# Designing a minibinder against a UspA domain

The target is a UspA domain-containing protein from the Terrabacteria group.

Target sequence: MEISSILYATDGSPHARKALDWVADIAVRRRAKVIIVTAYEPIPRDLGTPYLEELMARRPAEGEALVREAAAVIDQQGLPHEEEVLEGPAAEAILQVAQVRKVDLIVMGSRGRGRLEAALLGSVSQRVVQEAPCPVLIVR

Starting binder: DDEDEDYIQLFFPIPDDKVSSPSPSSKSFDPDFPDGVKVEFDVIKINGRWILIIQAEAEDEDGNEPALLDALDYALDNPEIFKAVFIELLKQ

Backbone model:
């Protein structure tokens, strides 16, 4: 199948960072564009000062740092890339970008943060696999 | 040191209208993956949607990543064969 656009989703976990190396190698082979996606936890808008302002600055900045690190890896290969830093539940953000951008492949790590058993997908990965419009590669 | 074996898993969503598609003949059931890779197939059903899983790992460890990338390319480039595998697995 034609793979011209690959979505790479990251939460900065070790498994996501391992998946980045895979994305780079696949994108080189396919000469594909990489769309780098991260989502940060929604910020409750009813927080008081100074907590709301602190989170509204910090969470997007953490997302920007994650996608910038990933973009540097892809950029070293001379490949086209785009970045999306989104507020919201991660699975919805990933699926929305995949649908809107009509990506050909989604790549993500098997687990988010922490240690998990190898037998089951994490909740984000499971939701993405269920609803993805394209193949999903899980890197362990 | 052998607890952290590297796997890749490729999940192919199967459209509902293709589940009853007959044909891939059983003659195409035996896909010819590249050497150096152990490949397993499974099907699962999540919320009414069938998904084919292709799981690959290197047979001879020390990071046979090129063989895993070749297996991934084979799977992505041969979706008709993997629809045949899906149908055979459903018969079991």
């Amino acid at each position: 199948m034609e793979i011209s656009s690959i979505l790479y989703a990251t939460d900065g976990s070790p498994h996501a960072r391992k998946a980045l190396d895979w994305v780079a190698d696949i994108a080189v082979r396919r000469r594909a564009k990489v769309i780098i996606v991260t989502a940060y936890e929604p910020i409750p808008r009813d927080l008081g000062t100074p907590y709301l302002e602190e989170l509204m600055a910090r969470r997007p900045a953490e997302g920007e740092a994650l996608v910038r690190e990933a973009a540097a890896v892809i950029d070293q290969q001379g490949l086209p890339h785009e970045e999306e830093v989104l507020e919201g539940p991660a699975a919805e953000a990933i699926l929305q970008v995949a649908q809107v951008r009509k990506v050909d492949l989604i790549v993500m790590g098997s687990r988010g943060r922490g240690r998990l058993e190898a037998a089951l997908l994490g909740s984000v990965s499971q939701r993405v696999v269920q609803e993805a419009p394209c193949p999903v590669l899980i890197v362990r | 040191d052998d607890e952290d074996e590297d796997y890749i898993q490729l999940f192919f969503p199967i459209p509902d209208d293709k589940v009853s598609s007959p044909s891939p003949s059983s003659k195409s059931f035996d896909p010819d993956f590249p050497d150096g890779v152990k490949v397993e197939f499974d099907v699962i059903k999540i919320n009414g949607r069938w998904i084919l899983i292709i799981q690959a790992e290197a047979e001879d460890e020390d990071g046979n990543e090129p063989a895993l990338l070749d297996a991934l390319d084979y799977a992505l480039d041969n979706p008709e064969i993997f629809k045949a595998v899906f149908i055979e697995l459903l018969k079991q």

All structures and effects on binding described here are computed estimates that no experiment has tested.

## The binder's second helix and neighboring strands

What happens with the binder mutations I46V and P66E? I46 packs against the target's Q130, while P66 only grazes its R29.

Result: The variant ranks about level with the start, which remains the working design. V46 still meets Q130, and E66 forms a salt bridge with R29 that brings no evident benefit.

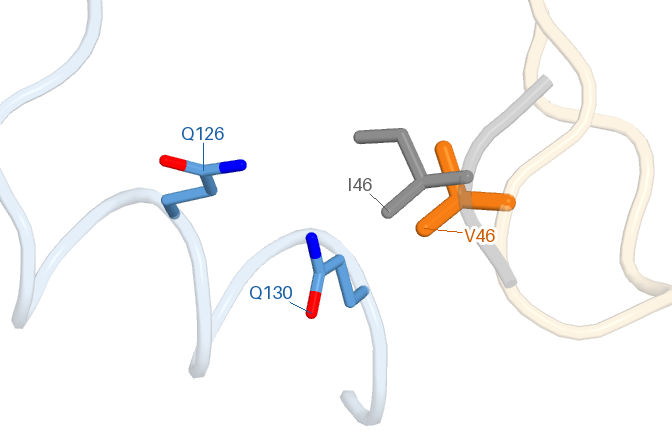
I46V near target Q126 and Q130, with the old side chain gray, the new one orange and target residues blue. Dashes in these pictures mark polar contacts in a single prediction; the description keeps to bonds found in a majority of the models.

How do Q9L, P66E and L69H fare together? Q9 hydrogen-bonds to the target's R140 and pairs backbones with its I138. P66 brushes target R29, and L69 rests on target W22, D25 and R29.

Result: Predicted affinity is essentially unchanged. L9 keeps the backbone pairing and trades the R140 bond for packing on target L120. H69 retains its neighbors and hydrogen-bonds to D25, while E66 forms no salt bridge this time.

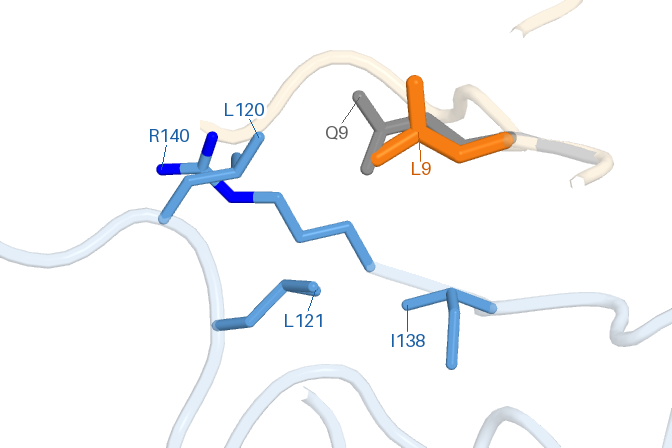
Q9L among target L120, L121, I138 and R140.

What about D62E, L72I and L76F? D62 has no lasting target contact, L72 packs on target I26 and L137, and L76 meets target M1 through both side chain and backbone.

Result: The combination is predicted to be harmless, but no better. E62 stays uninvolved, I72 shifts from I26 to target W22, and F76 reaches further, to target I3 and L105. Both helix positions seem to accept other hydrophobic shapes.

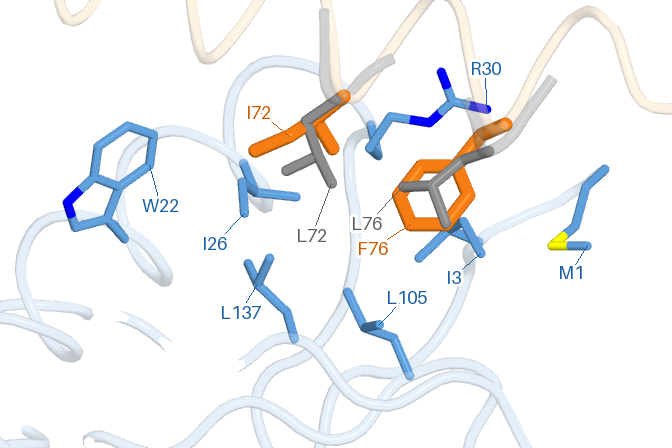
L76F and L72I with target M1, I3, W22, I26, L105 and L137.

Where do L69V and L76E lead? The first leucine lies against target W22, D25 and R29, the second against target M1.

Result: The variant falls far behind in the prediction, with no reliable placement on the target. Glutamate probably suits the greasy surroundings of position 76 poorly, though valine, a weak helix former, could share the blame.

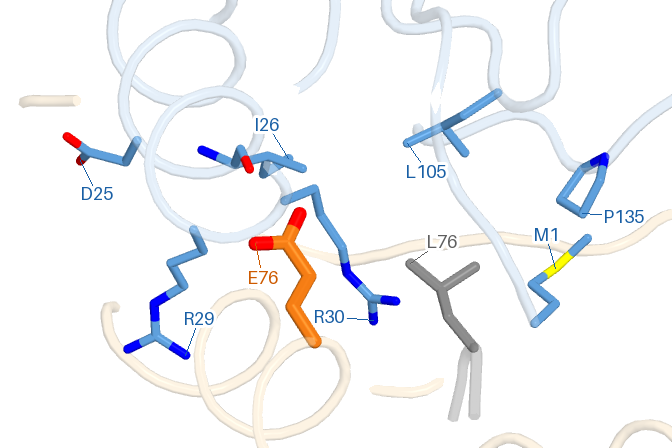
L76E overlaid on the working design's pose, near target M1, I26, R30 and L105.

How does the binder respond to I51G and L72K? I51 contacts target V129, and L72 sits on target I26 and L137.

Result: Predicted affinity is lower. G51 makes no stable contact, and K72 leaves L137, lying against target W22 and I26 with its charge near the positive R29. Lost hydrophobic packing and repulsion may both contribute.

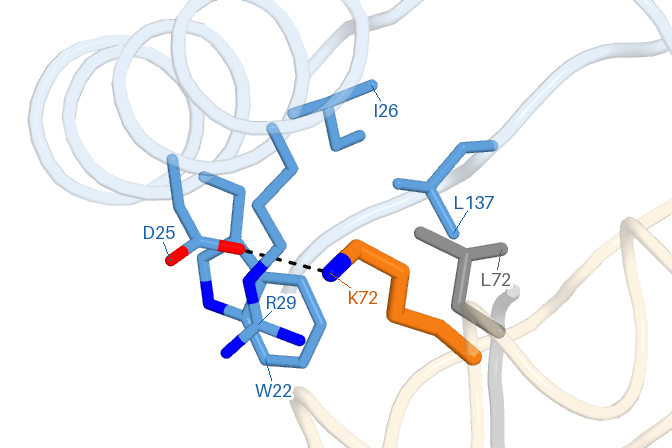
L72K beside target W22, I26, R29 and L137.

What follows from I51V, L68I and L69Y? I51 touches target V129, both leucines touch target W22, and L69 also reaches D25 and R29.

Result: This variant ranks far worse, and its binding mode is uncertain. A branched isoleucine or bulky tyrosine might fit badly around W22, but there are no dependable contacts to confirm it.

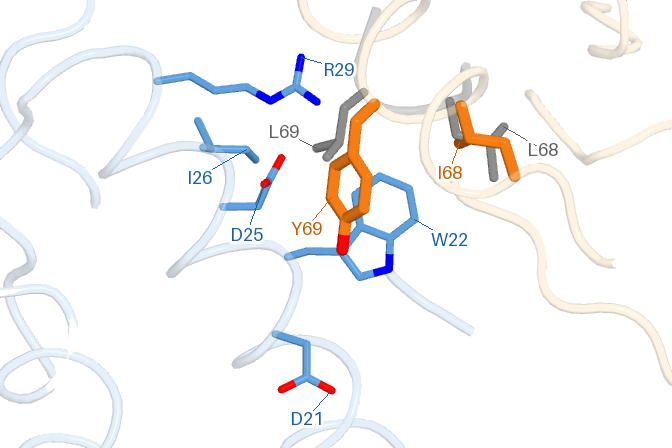
L69Y and L68I near target W22, D25 and R29.

## The first strand and the surfaces around it

What do L10A, I46V and L72Y do? Binder L10 and L72 both pack on target L137, L72 also on I26, and I46 on target Q130.

Result: The variant underperforms severely in silico and has no convincing docked position. I46V was tolerated earlier, so the likelier cause lies around L137, where one side chain shrinks and another becomes larger and more polar.

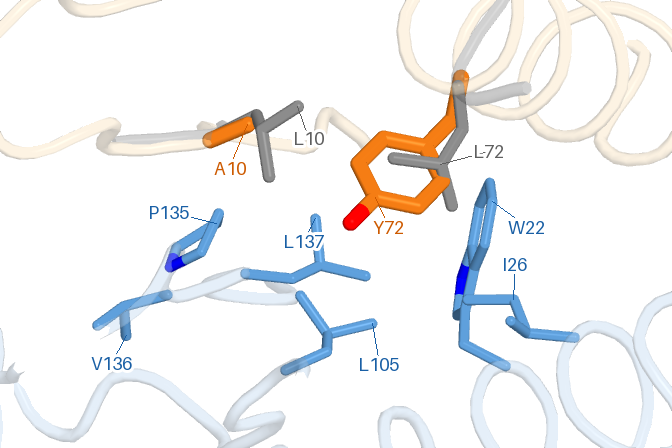
L72Y and L10A around target W22, I26 and L137.

How about F12L with I51V? F12 lies on target P135, and I51 on target V129.

Result: The ranking barely moves. L12 still covers P135, suggesting that a ring is unnecessary, while V51 hardly reaches V129. Since valine is tolerated here, the helix mutations probably explain the earlier loss with L68I and L69Y.

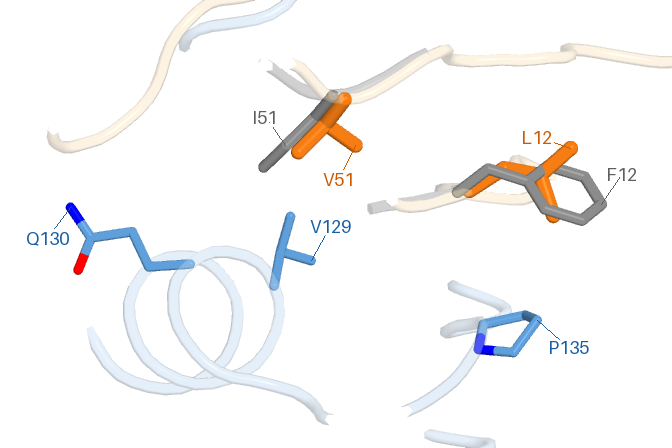
F12L and I51V with target V129, Q130 and P135.

And F12L with P66K? The original residues pack on target P135 and skim target R29, respectively.

Result: Again the prediction is about even. L12 holds P135, and K66 brings a like charge near R29. With either charge tolerated, position 66 appears to matter little.

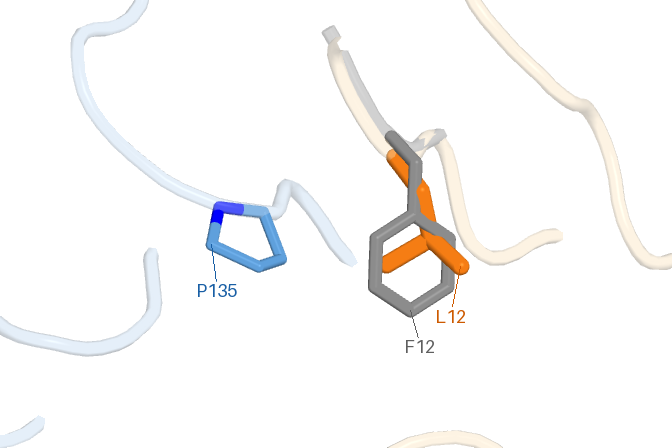
F12L next to target P135.

What comes of Y7K and L10K? Y7 packs on target R140 and pairs with its backbone, while L10 contacts target L137.

Result: Predicted affinity is much lower, and no trustworthy complex emerges. K10 would put a charge against a hydrophobic surface and K7 would approach an arginine, so either could be responsible.

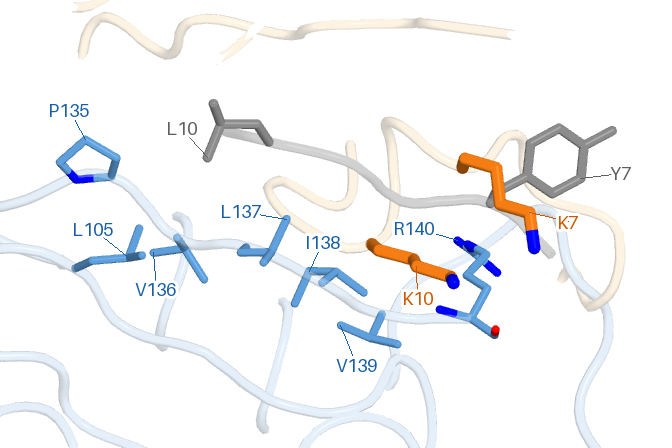
Y7K and L10K overlaid on the working design's pose, along target L137, I138, V139 and R140.

What is the effect of E65S and L69Q? Both original residues touch target W22. E65 also sits near the like-charged target D25, and L69 packs on D25 and R29.

Result: The pair is predicted to be harmless. S65 loses contact, Q69 keeps W22 and R29, and binder N64 now engages W22 and D25. Position 69 seems exposed enough to accept a polar side chain.

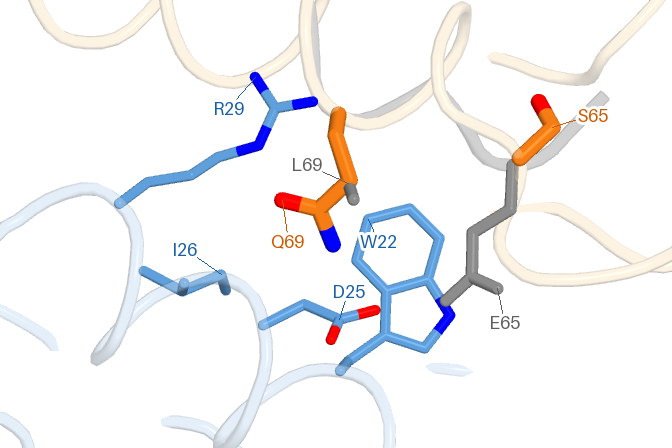
L69Q and E65S near target W22, D25 and R29.

How do I8M and L76R perform? I8 packs on target W22 and L137, and L76 on target M1.

Result: They come out far behind, without a credible modeled interface. Both charged replacements at 76 have now accompanied large losses, which suggests a need for a hydrophobic residue, although I8M cannot be cleared.

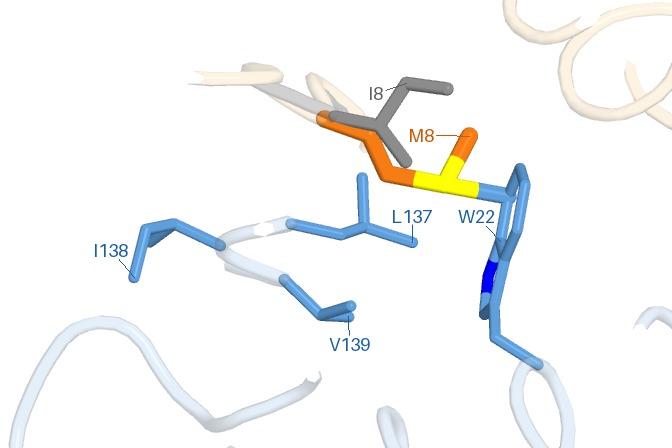
I8M among target W22, L137 and V139.

What about Y7Q, I8L and I46S? Y7 lies along target R140, I8 against target W22 and L137, and I46 against target Q130.

Result: This variant outperforms the start in silico and becomes the working design. Q7 preserves the R140 contacts, L8 adds target V139, and the S46 hydroxyl hydrogen-bonds to Q130. Broader packing and a polar partner for Q130 are both plausible reasons, but their contributions cannot be separated.

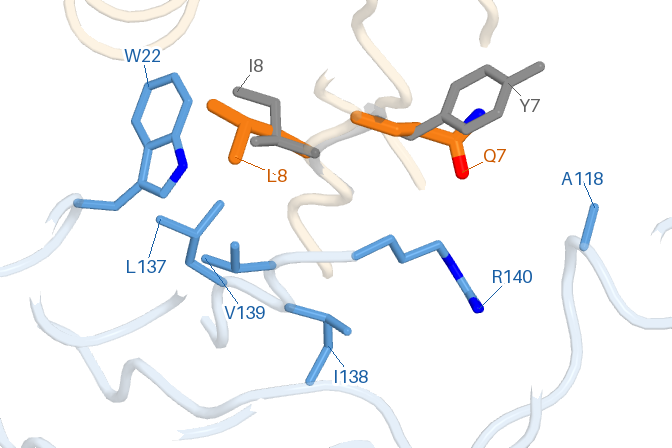
Y7Q and I8L with target W22, L137, V139 and R140.

From there, what do Q7D and S46I change? Q7 packs on target R140 and pairs with its backbone, and S46 hydrogen-bonds to target Q130.

Result: The variant ranks worse. D7 keeps only the backbone pairing, forming no salt bridge despite its charge, and I46 packs on Q130 without the hydrogen bond. Either loss could matter.

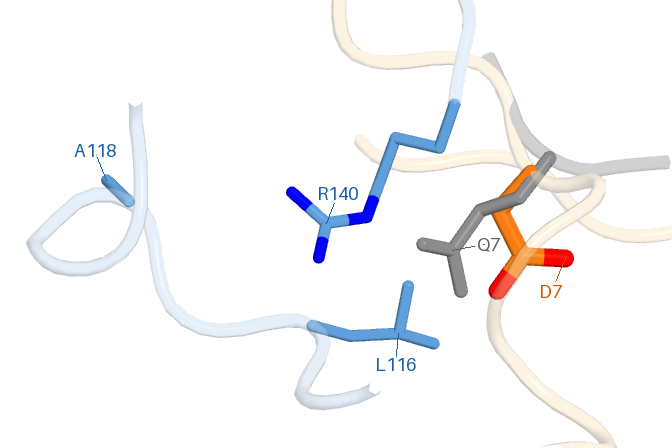
Q7D near target L116, A118 and R140.

## Loop positions, the helix and the strand edge

How do N47G and L76F fare? In the working design, N47 only brushes target Q130 and E131, while L76 packs on target M1 and I3 and bonds to the M1 backbone.

Result: Predicted affinity is higher, and this becomes the working design. F76 keeps those contacts and extends to target R30 and L105, while G47 just grazes Q130. The ring may fill this patch better, yet it brought no gain alongside D62E and L72I, so glycine's loop flexibility or the other mutations present may matter too.

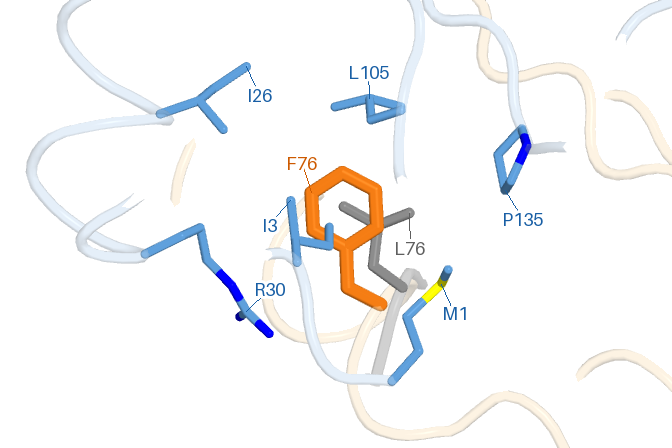
L76F among target M1, I3, R30 and L105.

What happens with D6Y, Q9E and E65K? D6 salt-bridges to target K18 and hydrogen-bonds to W22. Q9 bonds to target R140 and the backbones of R115 and I138, and E65 touches target W22 near D25.

Result: The variant ranks level with the working design. E9 and K65 form salt bridges with R140 and D25, but the R115 bond disappears and Y6 retains only packing on W22. Gains and losses may cancel.

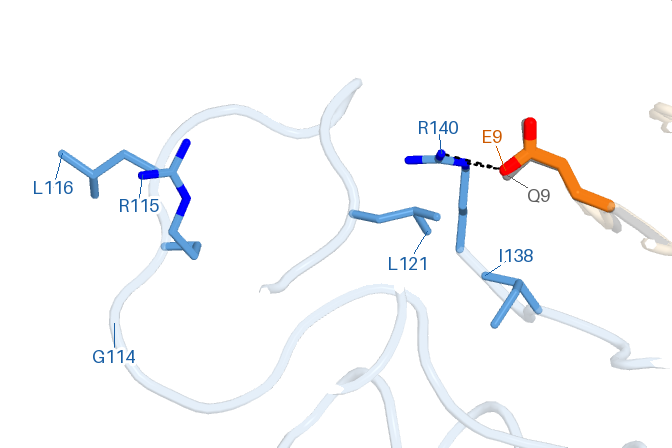
Q9E beside target R115, I138 and R140.

What about L69Q with D73F? L69 packs on target W22, D25 and R29, and D73 forms salt bridges with target R29 and R30.

Result: The pair is predicted to be very harmful, leaving the binder's placement unresolved. Because L69Q was tolerated before, the likely cause is D73F, which removes a negative partner for the arginines.

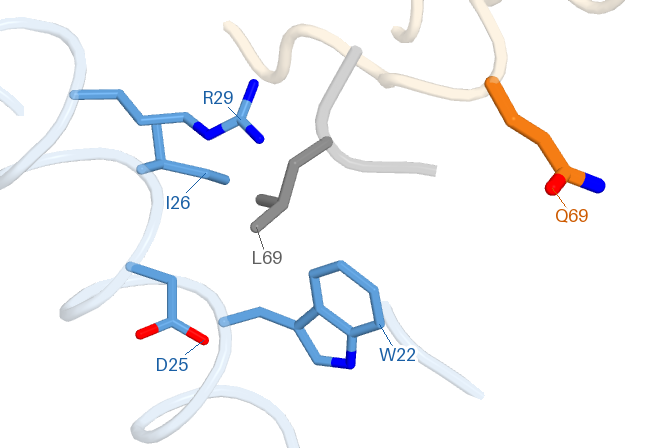
L69Q overlaid on the working design's pose, near target W22, D25 and R29.

How do D1N, Q7D and E65K compare? Binder D1 has no persistent target contact. Q7 lies along target R140 and bonds to the G114 backbone, and E65 sits by target W22 and D25.

Result: This variant comes out behind in the prediction. N1 remains free and K65 bridges to D25, but D7 loses the G114 bond and the packing on R140. Both variants containing Q7D rank worse, suggesting that aspartate is too short here.

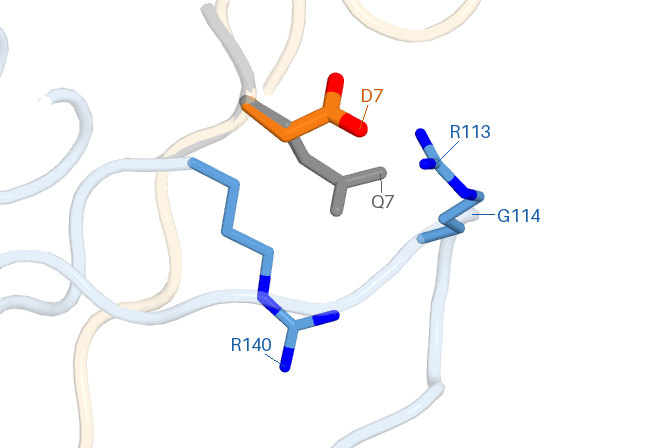
Q7D with target R113, G114 and R140.

What do D6Y and Q9E do on their own? D6 engages target K18 and W22, and Q9 engages target R115, I138 and R140.

Result: Predicted affinity stays about the same, so neither is kept. E9 again bridges to R140, while Y6 gives up K18 and W22 and only skims R140. The similar outcome with and without E65K suggests that it adds little.

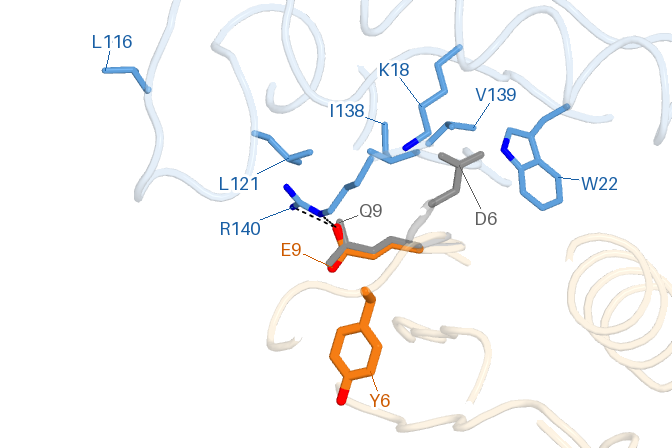
Q9E and D6Y near target K18, W22, I138 and R140.

## The whole interface

The best design carries Y7Q, I8L, I46S, N47G and L76F. It ranks better than the start, and its interface is predicted with confidence.

Final binder: DDEDEDQLQLFFPIPDDKVSSPSPSSKSFDPDFPDGVKVEFDVIKSGGRWILIIQAEAEDEDGNEPALLDALDYAFDNPEIFKAVFIELLKQ

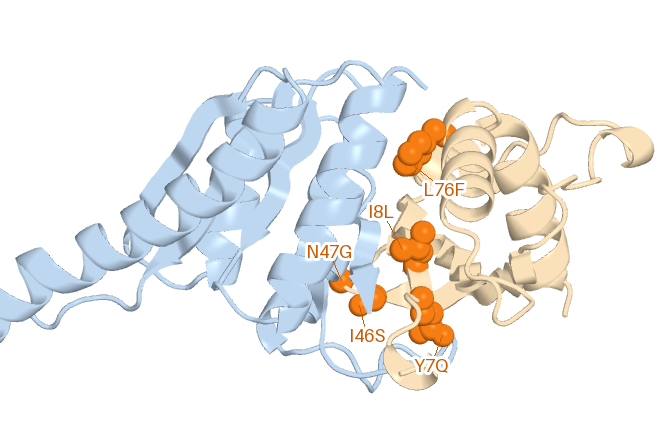
The final complex, with the target pale blue, the binder pale orange and side chains that differ from the start as orange spheres.

The predictions favor a binder strand that pairs through positions 7, 9 and 11 with target R140, I138 and V136. Position 7 suits a side chain long enough to lie along R140, such as glutamine. Hydrophobic L8, L10 and F11 cover the target's W22, V139, L137, L121 and V129, and either phenylalanine or leucine at 12 covers P135. Nearby, the best design offers S46 as a hydrogen-bond partner for target Q130.

On the binder's helix, the predictions favor leucine at 68 against target W22, leucine or isoleucine at 72 against target L137, and a large hydrophobic residue at 76 by target M1 and I3. Aspartate at 73 appears important opposite target R29 and R30. Binder positions 6, 9, 65 and 66 are forgiving, and new salt bridges from the last three bring no clear predicted gain.

Although most mutations were tried in combination, the predictions argue against charges at binder positions 10, 72 and 76, aspartate at 7, and removing the acid at 73. Alanine at 10, glycine at 51, tyrosine at 72, and valine or tyrosine at 69 also appear only in variants that rank worse.